# An antibody Fv against a DUF1844 domain-containing protein

The only tyrosine in this target sits on a helix, among leucines, arginines and acidic residues. The target is a DUF1844 domain-containing protein from an Acidobacteriota bacterium, and the binder is an antibody Fv. Every structure and change in binding described here is computed, with nothing measured.

Target sequence: MADQPQITFTLFVLSLAASAEIHLGSLPPPGSDKPQPPNLKAASHLIEVLAMLKDKTSGNLDEDEERRVDSVLYDLRLRFVEASGGEKRVVEP

Starting Fv: VH: EVQLVESGGGLVKPGGSLKLSCAASGFILRSYWMSWVRQTPEKRLEWVATISSNSDKIYYPDSVKGRFTISRDNAKNSLYLQMSSLRSEDTAMYYCARPAGSASPLGFLGYWGQGTSVTVSS VL: EIVLTQSPALMAASPGEKVTITCSVSLSSSDNILFWYQQKSETSPKPWIYGIPNPVSGVPVRFSGSGSGTSYSLTISSMEAEDAATYYCQQERFDSLTFGGGTKLEIK

The predicted pose of the binder on its target:
Amino acid sequence: MADQPQITFTLFVLSLAASAEIHLGSLPPPGSDKPQPPNLKAASHLIEVLAMLKDKTSGNLDEDEERRVDSVLYDLRLRFVEASGGEKRVVEP
Amino acid sequence: EVQLVESGGGLVKPGGSLKLSCAASGFILRSYWMSWVRQTPEKRLEWVATISSNSDKIYYPDSVKGRFTISRDNAKNSLYLQMSSLRSEDTAMYYCARPAGSASPLGFLGYWGQGTSVTVSS
Amino acid sequence: EIVLTQSPALMAASPGEKVTITCSVSLSSSDNILFWYQQKSETSPKPWIYGIPNPVSGVPVRFSGSGSGTSYSLTISSMEAEDAATYYCQQERFDSLTFGGGTKLEIK
Repeated sequence: MADQPQITFTLFVLSLAASAEIHLGSLPPPGSDKPQPPNLKAASHLIEVLAMLKDKTSGNLDEDEERRVDSVLYDLRLRFVEASGGEKRVVEP
Repeated sequence: EVQLVESGGGLVKPGGSLKLSCAASGFILRSYWMSWVRQTPEKRLEWVATISSNSDKIYYPDSVKGRFTISRDNAKNSLYLQMSSLRSEDTAMYYCARPAGSASPLGFLGYWGQGTSVTVSS
Repeated sequence: EIVLTQSPALMAASPGEKVTITCSVSLSSSDNILFWYQQKSETSPKPWIYGIPNPVSGVPVRFSGSGSGTSYSLTISSMEAEDAATYYCQQERFDSLTFGGGTKLEIK
């Protein structure tokens, strides 16, 4: 139909981020109400894809797009560290 | 099961203060940005505040900036909204909300509590 | 700064009718993402329609979202009594959320 939305950089970034979150076990896959066990290798790969996209688009993003991809990468990296079982350690800051 | 339970609402006079709390369970609060959204008696939805996972980014609309403070205690799985200099237009049901996924921190609010009522009246 | 204008504010539809609710965004941005919520009486809003490609689990297939730029729509292909509710659009930007004023949809 002629009124289908066009893909945008932001929509593509969010689509990849959602896939990464599914592999991190924090977001249920489509058609399910339950998260899957983490697949850290797949999650790490998608985070690397997003980082590569940010690098390859350097100088071509508007301010809103750049803020979006930076926020997404920051949060996915933080989530990845926690899913790795790493740093539950900080008992107190 | 994701649950969000708000508390601390009540009746307060203009110029007064209240602190709202939101108890989270069924997920790791530290992994998510969190938001407060209010619904006025006219049924309008108004975003109130958002706080990042580790509290290093905090956003407010101009209507509450300087009067409201969002905070979180990740160890207690709790979110807070300190409200001061309250006005009649702050009368609303206040909801605590979690995004559907961590990669869309301000975005689609997938989980909402039942709300706590705040009435600001002389 | 960003205003979402929903139209109409109130409407009614008979069972089987096609329903279209619109949401206009005051400021165009490449970061425009529009979401829809359904709220029934005495309950909190429920996530209903989000961008692409991920449907919200449990939302009937008769619901769809469309639009781009500054003009967006939620469509119900064939109204059912259970669809009577208030629908809100919401725009998310990197640093803010904005809701539309709501459209109350009633069954005739």

H: and L: mark the binder's heavy and light chains, and unprefixed residues belong to the target. Numbering is sequential along each chain and follows no antibody scheme. Each candidate is built on, and compared with, the parent sequence, meaning the best design so far.

## H:p.Asp56Tyr

Consider an aromatic replacement for H:Asp56 in CDR-H2. The starting Fv has no reliably modelled pose, so this aspartate has no known partner. Relative to the parent sequence, predicted affinity is lowered. The candidate's pose is equally uncertain, leaving no contacts to explain the loss.

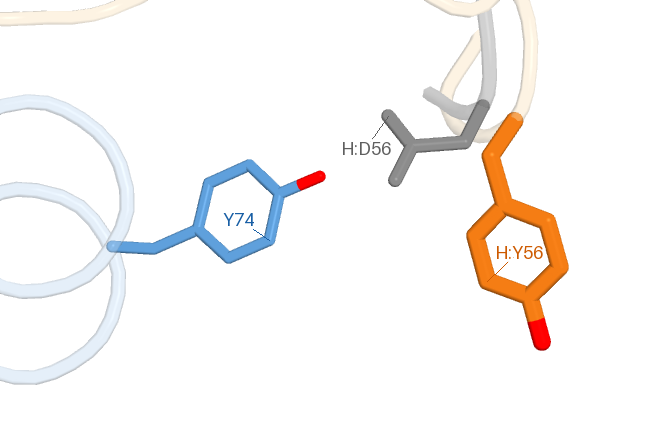
H:p.Asp56Tyr beside target Tyr74, with the old side chain gray, the new one orange and the target blue. In every panel, a dashed line is a polar contact in that particular model; the text goes by what most predictions agree on, which may be fewer bonds.

## H:p.Tyr32Gly/H:p.Lys57Arg

These replacements alter CDR-H1 and CDR-H2, where neither old residue has an assignable contact. The pair greatly improves predicted affinity and becomes the parent sequence.

H:Arg57 lies against Tyr74 and forms a salt bridge with Asp75, while H:Gly32 makes no consistent contact. Arginine's flat, charged tip suits an aromatic ring next to a carboxylate. Removing the tyrosine may also relieve crowding, however, so neither replacement can take the credit alone.

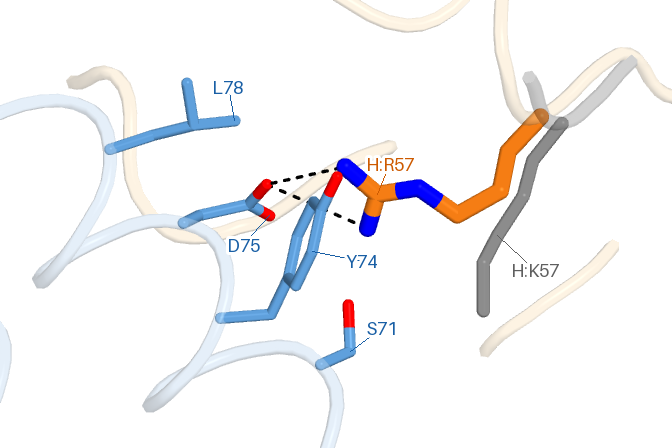
H:p.Lys57Arg with target Ser71, Tyr74, Asp75 and Leu78.

## H:p.Ala100Tyr

H:Ala100 in CDR-H3 only grazes the loop residues Ser26 and Leu27. With tyrosine here, modelled affinity is improved, and the replacement is carried forward.

The ring touches those residues just as lightly, but H:Ser104 gains a backbone hydrogen bond to Glu21. The tyrosine may help indirectly by shaping CDR-H3, since its own contacts do not explain the gain.

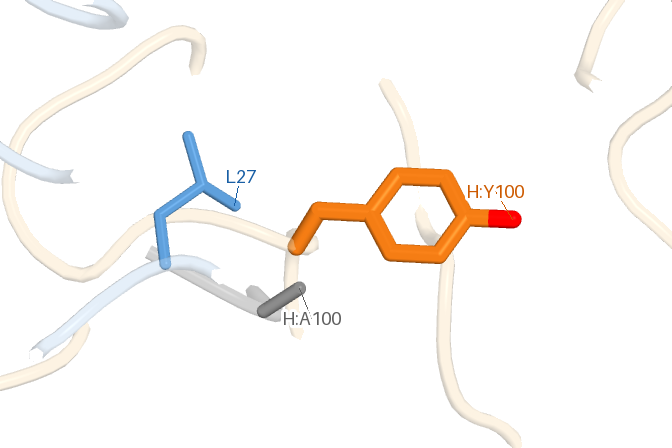
H:p.Ala100Tyr with target Leu27.

## L:p.Ile33Val

L:Ile33 in CDR-L1 rests on Thr10 and Leu14. For the shorter valine, predicted binding is about steady, and the parent sequence stays.

Valine contacts Leu11 and Leu14. L:Ser68 picks up Gln6, while L:Pro53 loses Pro5. Either branched hydrophobic side chain seems able to cover this patch of helix.

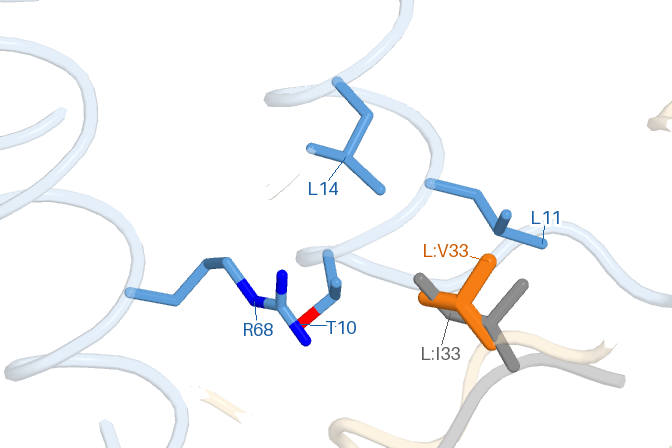
L:p.Ile33Val with target Thr10, Leu11, Leu14 and Arg68.

## H:p.Ser104Asp/L:p.Asp31Asn

H:Ser104 in CDR-H3 hydrogen-bonds to Glu21 through its backbone. L:Asp31 in CDR-L1 hydrogen-bonds to Thr10, lies against Asp64 and Arg68, and forms a salt bridge with the latter. Replacing both destabilizes the modelled complex, and the pair is dropped.

H:Asp104 touches Leu14 and loses the Glu21 bond. L:Asn31 contacts Thr10 and makes a backbone hydrogen bond to Thr8, but gives up Arg68. New bonds from H:Ser31 and H:Ser102 to Arg79 do not compensate. Adding negative charge near Glu21 and removing it near Arg68 could each be costly.

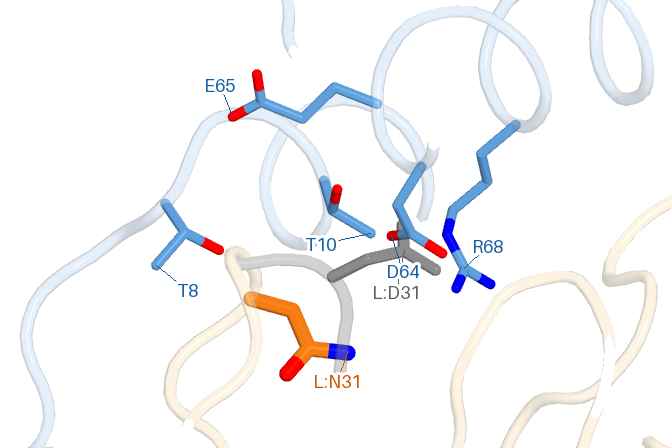
L:p.Asp31Asn with target Thr8, Thr10, Asp64, Glu65 and Arg68.

## L:p.Ser57His/L:p.Arg93Gly

Consider replacing L:Ser57 in CDR-L2, which has no regular partner, together with L:Arg93 in CDR-L3, which forms a salt bridge with Asp64. Predicted affinity falls below that of the parent sequence.

Histidine reaches Gly31, glycine makes no lasting contact, and the Fv shifts on the target. H:Ser104 trades its Glu21 bond for one to Arg68, H:Ala103 leaves Leu76, and L:Phe94 meets Ser71. The loss may reflect this rearrangement as much as the missing salt bridge.

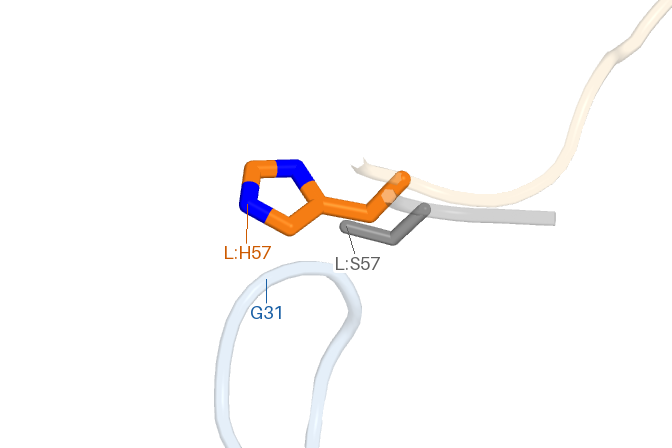
L:p.Ser57His with target Gly31.

## H:p.Phe27Leu/H:p.Ser102Thr

H:Phe27 in CDR-H1 lies on Pro28 and Pro35, while H:Ser102 in CDR-H3 hydrogen-bonds to Glu21 and Ser26. The two replacements leave computed affinity essentially as it is and are not kept.

Leucine loses the prolines. Threonine retains backbone and side-chain bonds to Glu21 and leans on Ser26 and Arg79, although H:Ser104 loses its Glu21 bond. The preserved hydroxyl probably serves the same purpose, and the proline contacts appear dispensable unless the effects cancel.

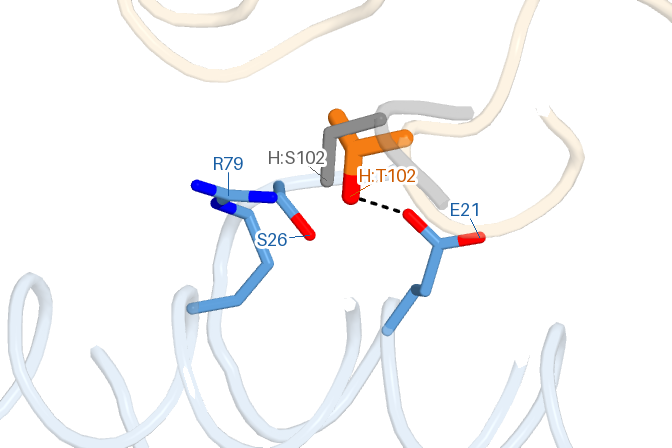
H:p.Ser102Thr with target Glu21, Ser26 and Arg79.

## H:p.Asp56Phe

In the current parent sequence, H:Asp56 hydrogen-bonds to Tyr74. With phenylalanine, expected affinity is compromised, so aspartate stays.

The ring only brushes Tyr74. H:Arg57 also loses its packing there, and H:Ser104 its Glu21 bond, though H:Ser102 gains a bond to Arg79. Both aromatics tried at this position fare worse, suggesting that the tyrosine's hydroxyl is better met by a compact hydrogen-bond acceptor.

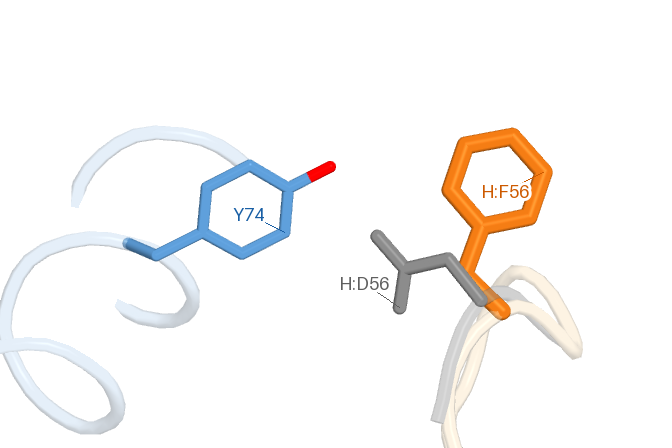
H:p.Asp56Phe with target Tyr74.

## H:p.Ala103Lys/L:p.Ser57Asn

H:Ala103 in CDR-H3 nestles against Asp75 and Leu76 and makes a backbone hydrogen bond to Glu21, whereas L:Ser57 has no consistent contact. For this pair, predicted binding is lower, and neither replacement is kept.

Neither new residue holds on to the target, although H:Asn54 gains Leu78 and L:Asp31 packs against Thr10. Lysine might seem suited to the nearby acids, but it probably cannot fit where alanine does. Its effect is not isolated here.

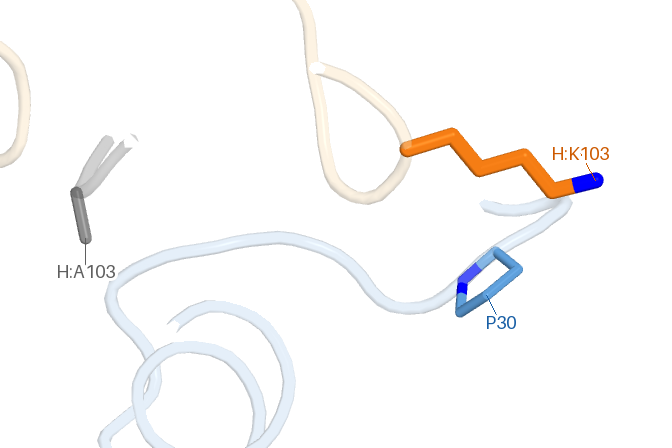
H:p.Ala103Lys with target Pro30, the old binder superposed on the new pose.

## H:p.Ser31Tyr

H:Ser31 in CDR-H1 makes only glancing contact with Arg79 and Glu82. Tyrosine leaves the modelled complex about as stable as before, and the parent sequence stands.

H:Tyr31 lies against both residues and adds a backbone hydrogen bond to Arg79. H:Asn54 gains Leu78, while H:Ser104 loses its Glu21 bond. The extra contact may be offset by that loss, or may simply be worth little.

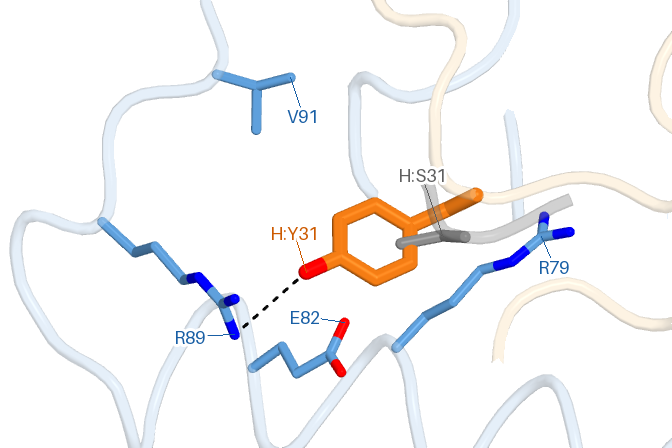
H:p.Ser31Tyr with target Arg79, Glu82, Arg89 and Val91.

## H:p.Pro105Phe

Consider phenylalanine in place of H:Pro105, the CDR-H3 residue resting on Leu14. Predicted affinity is raised, and this candidate becomes the parent sequence.

H:Phe105 keeps the Leu14 contact, and neighboring H:Ser104 now settles against Ala17 and Ala18. The ring plausibly covers the leucine more fully, while removing proline's backbone constraint may let the loop sit closer to the helix.

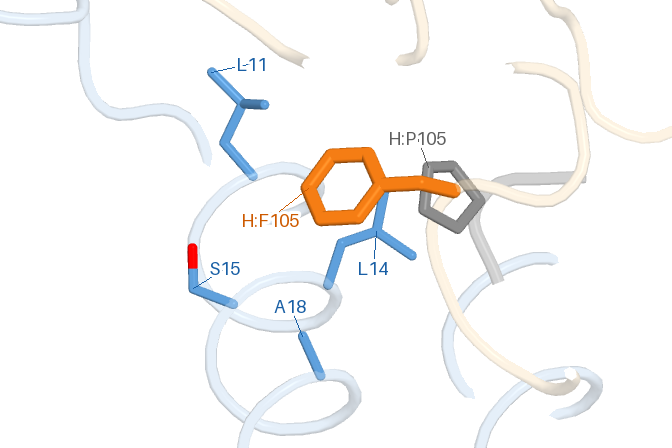
H:p.Pro105Phe with target Leu11, Leu14, Ser15 and Ala18.

## H:p.Ser53Asn

H:Ser53 in CDR-H2 hydrogen-bonds to Arg79. Asparagine sharply weakens predicted affinity and is discarded.

The new side chain hardly reaches Arg79, and the hydrogen bond is gone. Although both residues are polar, the bond probably depends on serine's short reach, and the larger amide may also crowd the site.

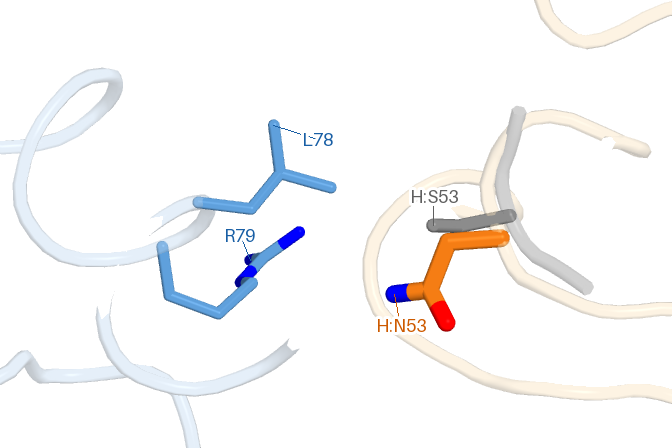
H:p.Ser53Asn with target Leu78 and Arg79.

## H:p.Ser31Tyr/L:p.Arg93Asn

H:Ser31 now rests against Arg79, and L:Arg93 still pairs with Asp64. With both replaced, computed affinity is practically unaltered, so the parent sequence remains.

Tyrosine contacts Arg79 and Glu82 and hydrogen-bonds to Glu92. Asparagine has no stable partner, L:Ser29 loses its bond to Asp64, and L:Phe94 gains Arg68. Because the tyrosine alone made little difference earlier, the Asp64 salt bridge seems expendable, though compensation is possible.

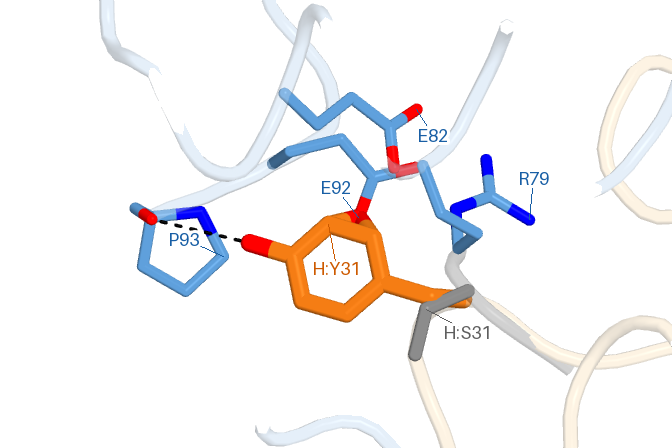
H:p.Ser31Tyr with target Arg79, Glu82, Glu92 and Pro93.

## H:p.Ser104Tyr

H:Ser104 now fits against Ala17 and Ala18 and bonds to Glu21 through both backbone and side chain. For tyrosine, modelled binding is lower, and serine stays.

The ring contacts Leu14 and Ala18, and only the backbone bond to Glu21 survives. H:Ala103 loses Asp75, and L:Ile33 loses Leu14. A bulky residue here appears to push its neighbors off the target.

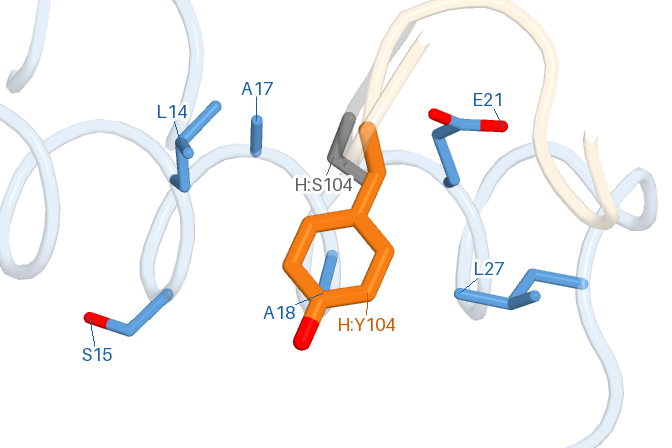
H:p.Ser104Tyr with target Leu14, Ser15, Ala17, Ala18, Glu21 and Leu27.

## H:p.Ser104Leu/L:p.Ser57Asn

H:Ser104 starts from the same contacts with Ala17, Ala18 and Glu21, while L:Ser57 just skims Gly31. This combination destabilizes the predicted complex and is not carried forward.

Leucine only brushes Ala17, Glu21, Val72 and Asp75, and asparagine has no regular contact. The bonds from this CDR-H3 position to Glu21 disappear, as does the one from H:Ser53 to Arg79. Excess bulk is again plausible, although the light-chain replacement may contribute.

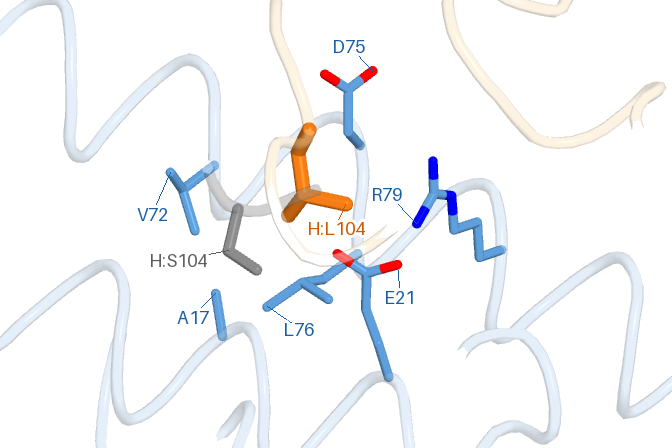
H:p.Ser104Leu with target Ala17, Glu21, Val72, Asp75, Leu76 and Arg79, the old binder superposed on the new pose.

## H:p.Ser104Ala/L:p.Pro53Ser

Consider replacing H:Ser104, with its two alanine contacts and Glu21 bonds, alongside L:Pro53 in CDR-L2, which lies on Asp3 and Pro5. Predicted affinity is neither clearly raised nor lowered, and the parent sequence is retained.

Alanine contacts Leu14, Ala17 and Ala18 and preserves the backbone bond to Glu21. L:Ser53 keeps only Pro5. Small size therefore seems more important at H:104 than the hydroxyl.

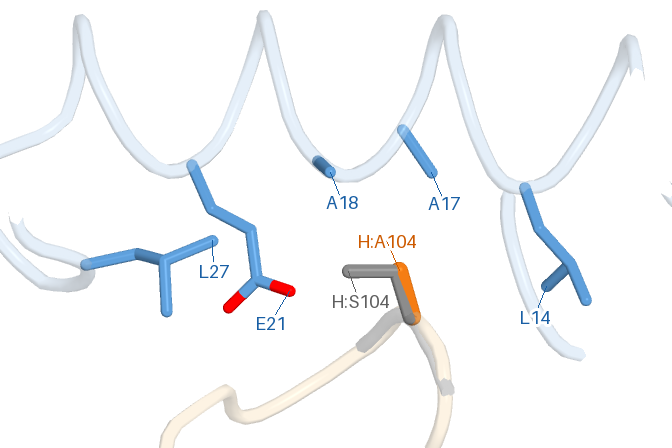
H:p.Ser104Ala with target Leu14, Ala17, Ala18, Glu21 and Leu27.

## H:p.Ser104Asp/L:p.Pro53Met

Again H:Ser104 begins against Ala17, Ala18 and Glu21, and L:Pro53 against Asp3 and Pro5. These replacements greatly weaken expected affinity and are dropped.

Aspartate leaves Glu21, hydrogen-bonds to Ser71 and contacts Val72, ending up near the like charge of Asp75. Methionine keeps only Pro5, and L:Ile33 moves from Leu14 to Leu11. Both candidates with aspartate here lose ground, consistent with repulsion between acids, though neither tests it alone.

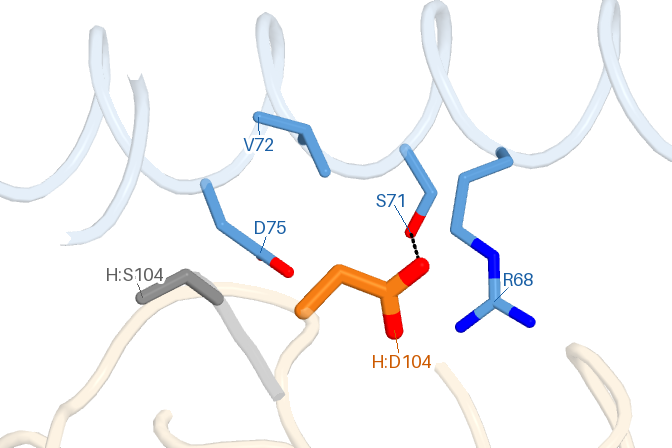
H:p.Ser104Asp with target Arg68, Ser71, Val72 and Asp75, the old binder superposed on the new pose.

## The resulting design

The best design carries H:p.Tyr32Gly/H:p.Lys57Arg/H:p.Ala100Tyr/H:p.Pro105Phe and an unchanged light chain. It is predicted to bind far better than the starting Fv, with moderate confidence in the modelled interface.

Final Fv: VH: EVQLVESGGGLVKPGGSLKLSCAASGFILRSGWMSWVRQTPEKRLEWVATISSNSDRIYYPDSVKGRFTISRDNAKNSLYLQMSSLRSEDTAMYYCARPYGSASFLGFLGYWGQGTSVTVSS VL: EIVLTQSPALMAASPGEKVTITCSVSLSSSDNILFWYQQKSETSPKPWIYGIPNPVSGVPVRFSGSGSGTSYSLTISSMEAEDAATYYCQQERFDSLTFGGGTKLEIK

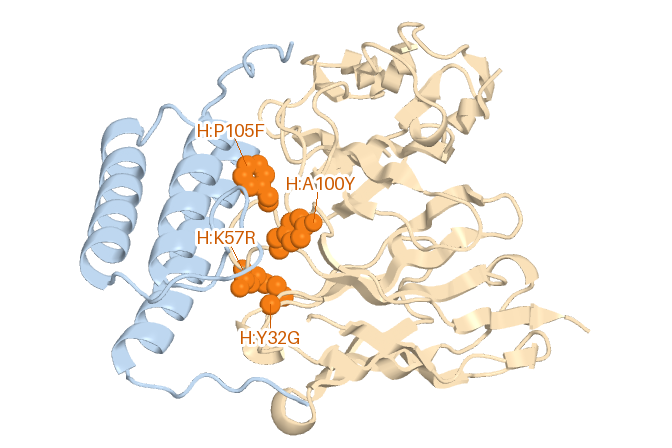
The whole final complex, with the target pale blue, the binder pale orange and side chains that differ from the start as orange spheres.

## What this target wants

The predictions favor a CDR-H3 that sits close to the target's helices. H:Ser102, H:Ala103 and H:Ser104 all hydrogen-bond to Glu21 through their backbones, and small side chains appear to make that possible. Threonine seems tolerated at H:102 and alanine at H:104. Larger rings are favored on either side, with tyrosine at H:100 and phenylalanine at H:105 against Leu14.

Along the helix bearing Tyr74, they favor precisely matched polar residues: aspartate at H:56 for the tyrosine's hydroxyl, serine at H:53 for Arg79, and arginine at H:57 for the ring and Asp75. That arginine is supported only together with glycine at H:32. On the light chain, the modelled interface pairs L:Asp31 and L:Glu92 with Arg68 and places a branched hydrophobic residue at L:33 against Leu14.

The predictions argue against aromatics at H:56, asparagine at H:53 and bulk at H:104. On the evidence of paired replacements, acid at H:104, lysine at H:103 and loss of the charge at L:31 are also best avoided. Enlarging H:31 adds contacts with no clear predicted benefit.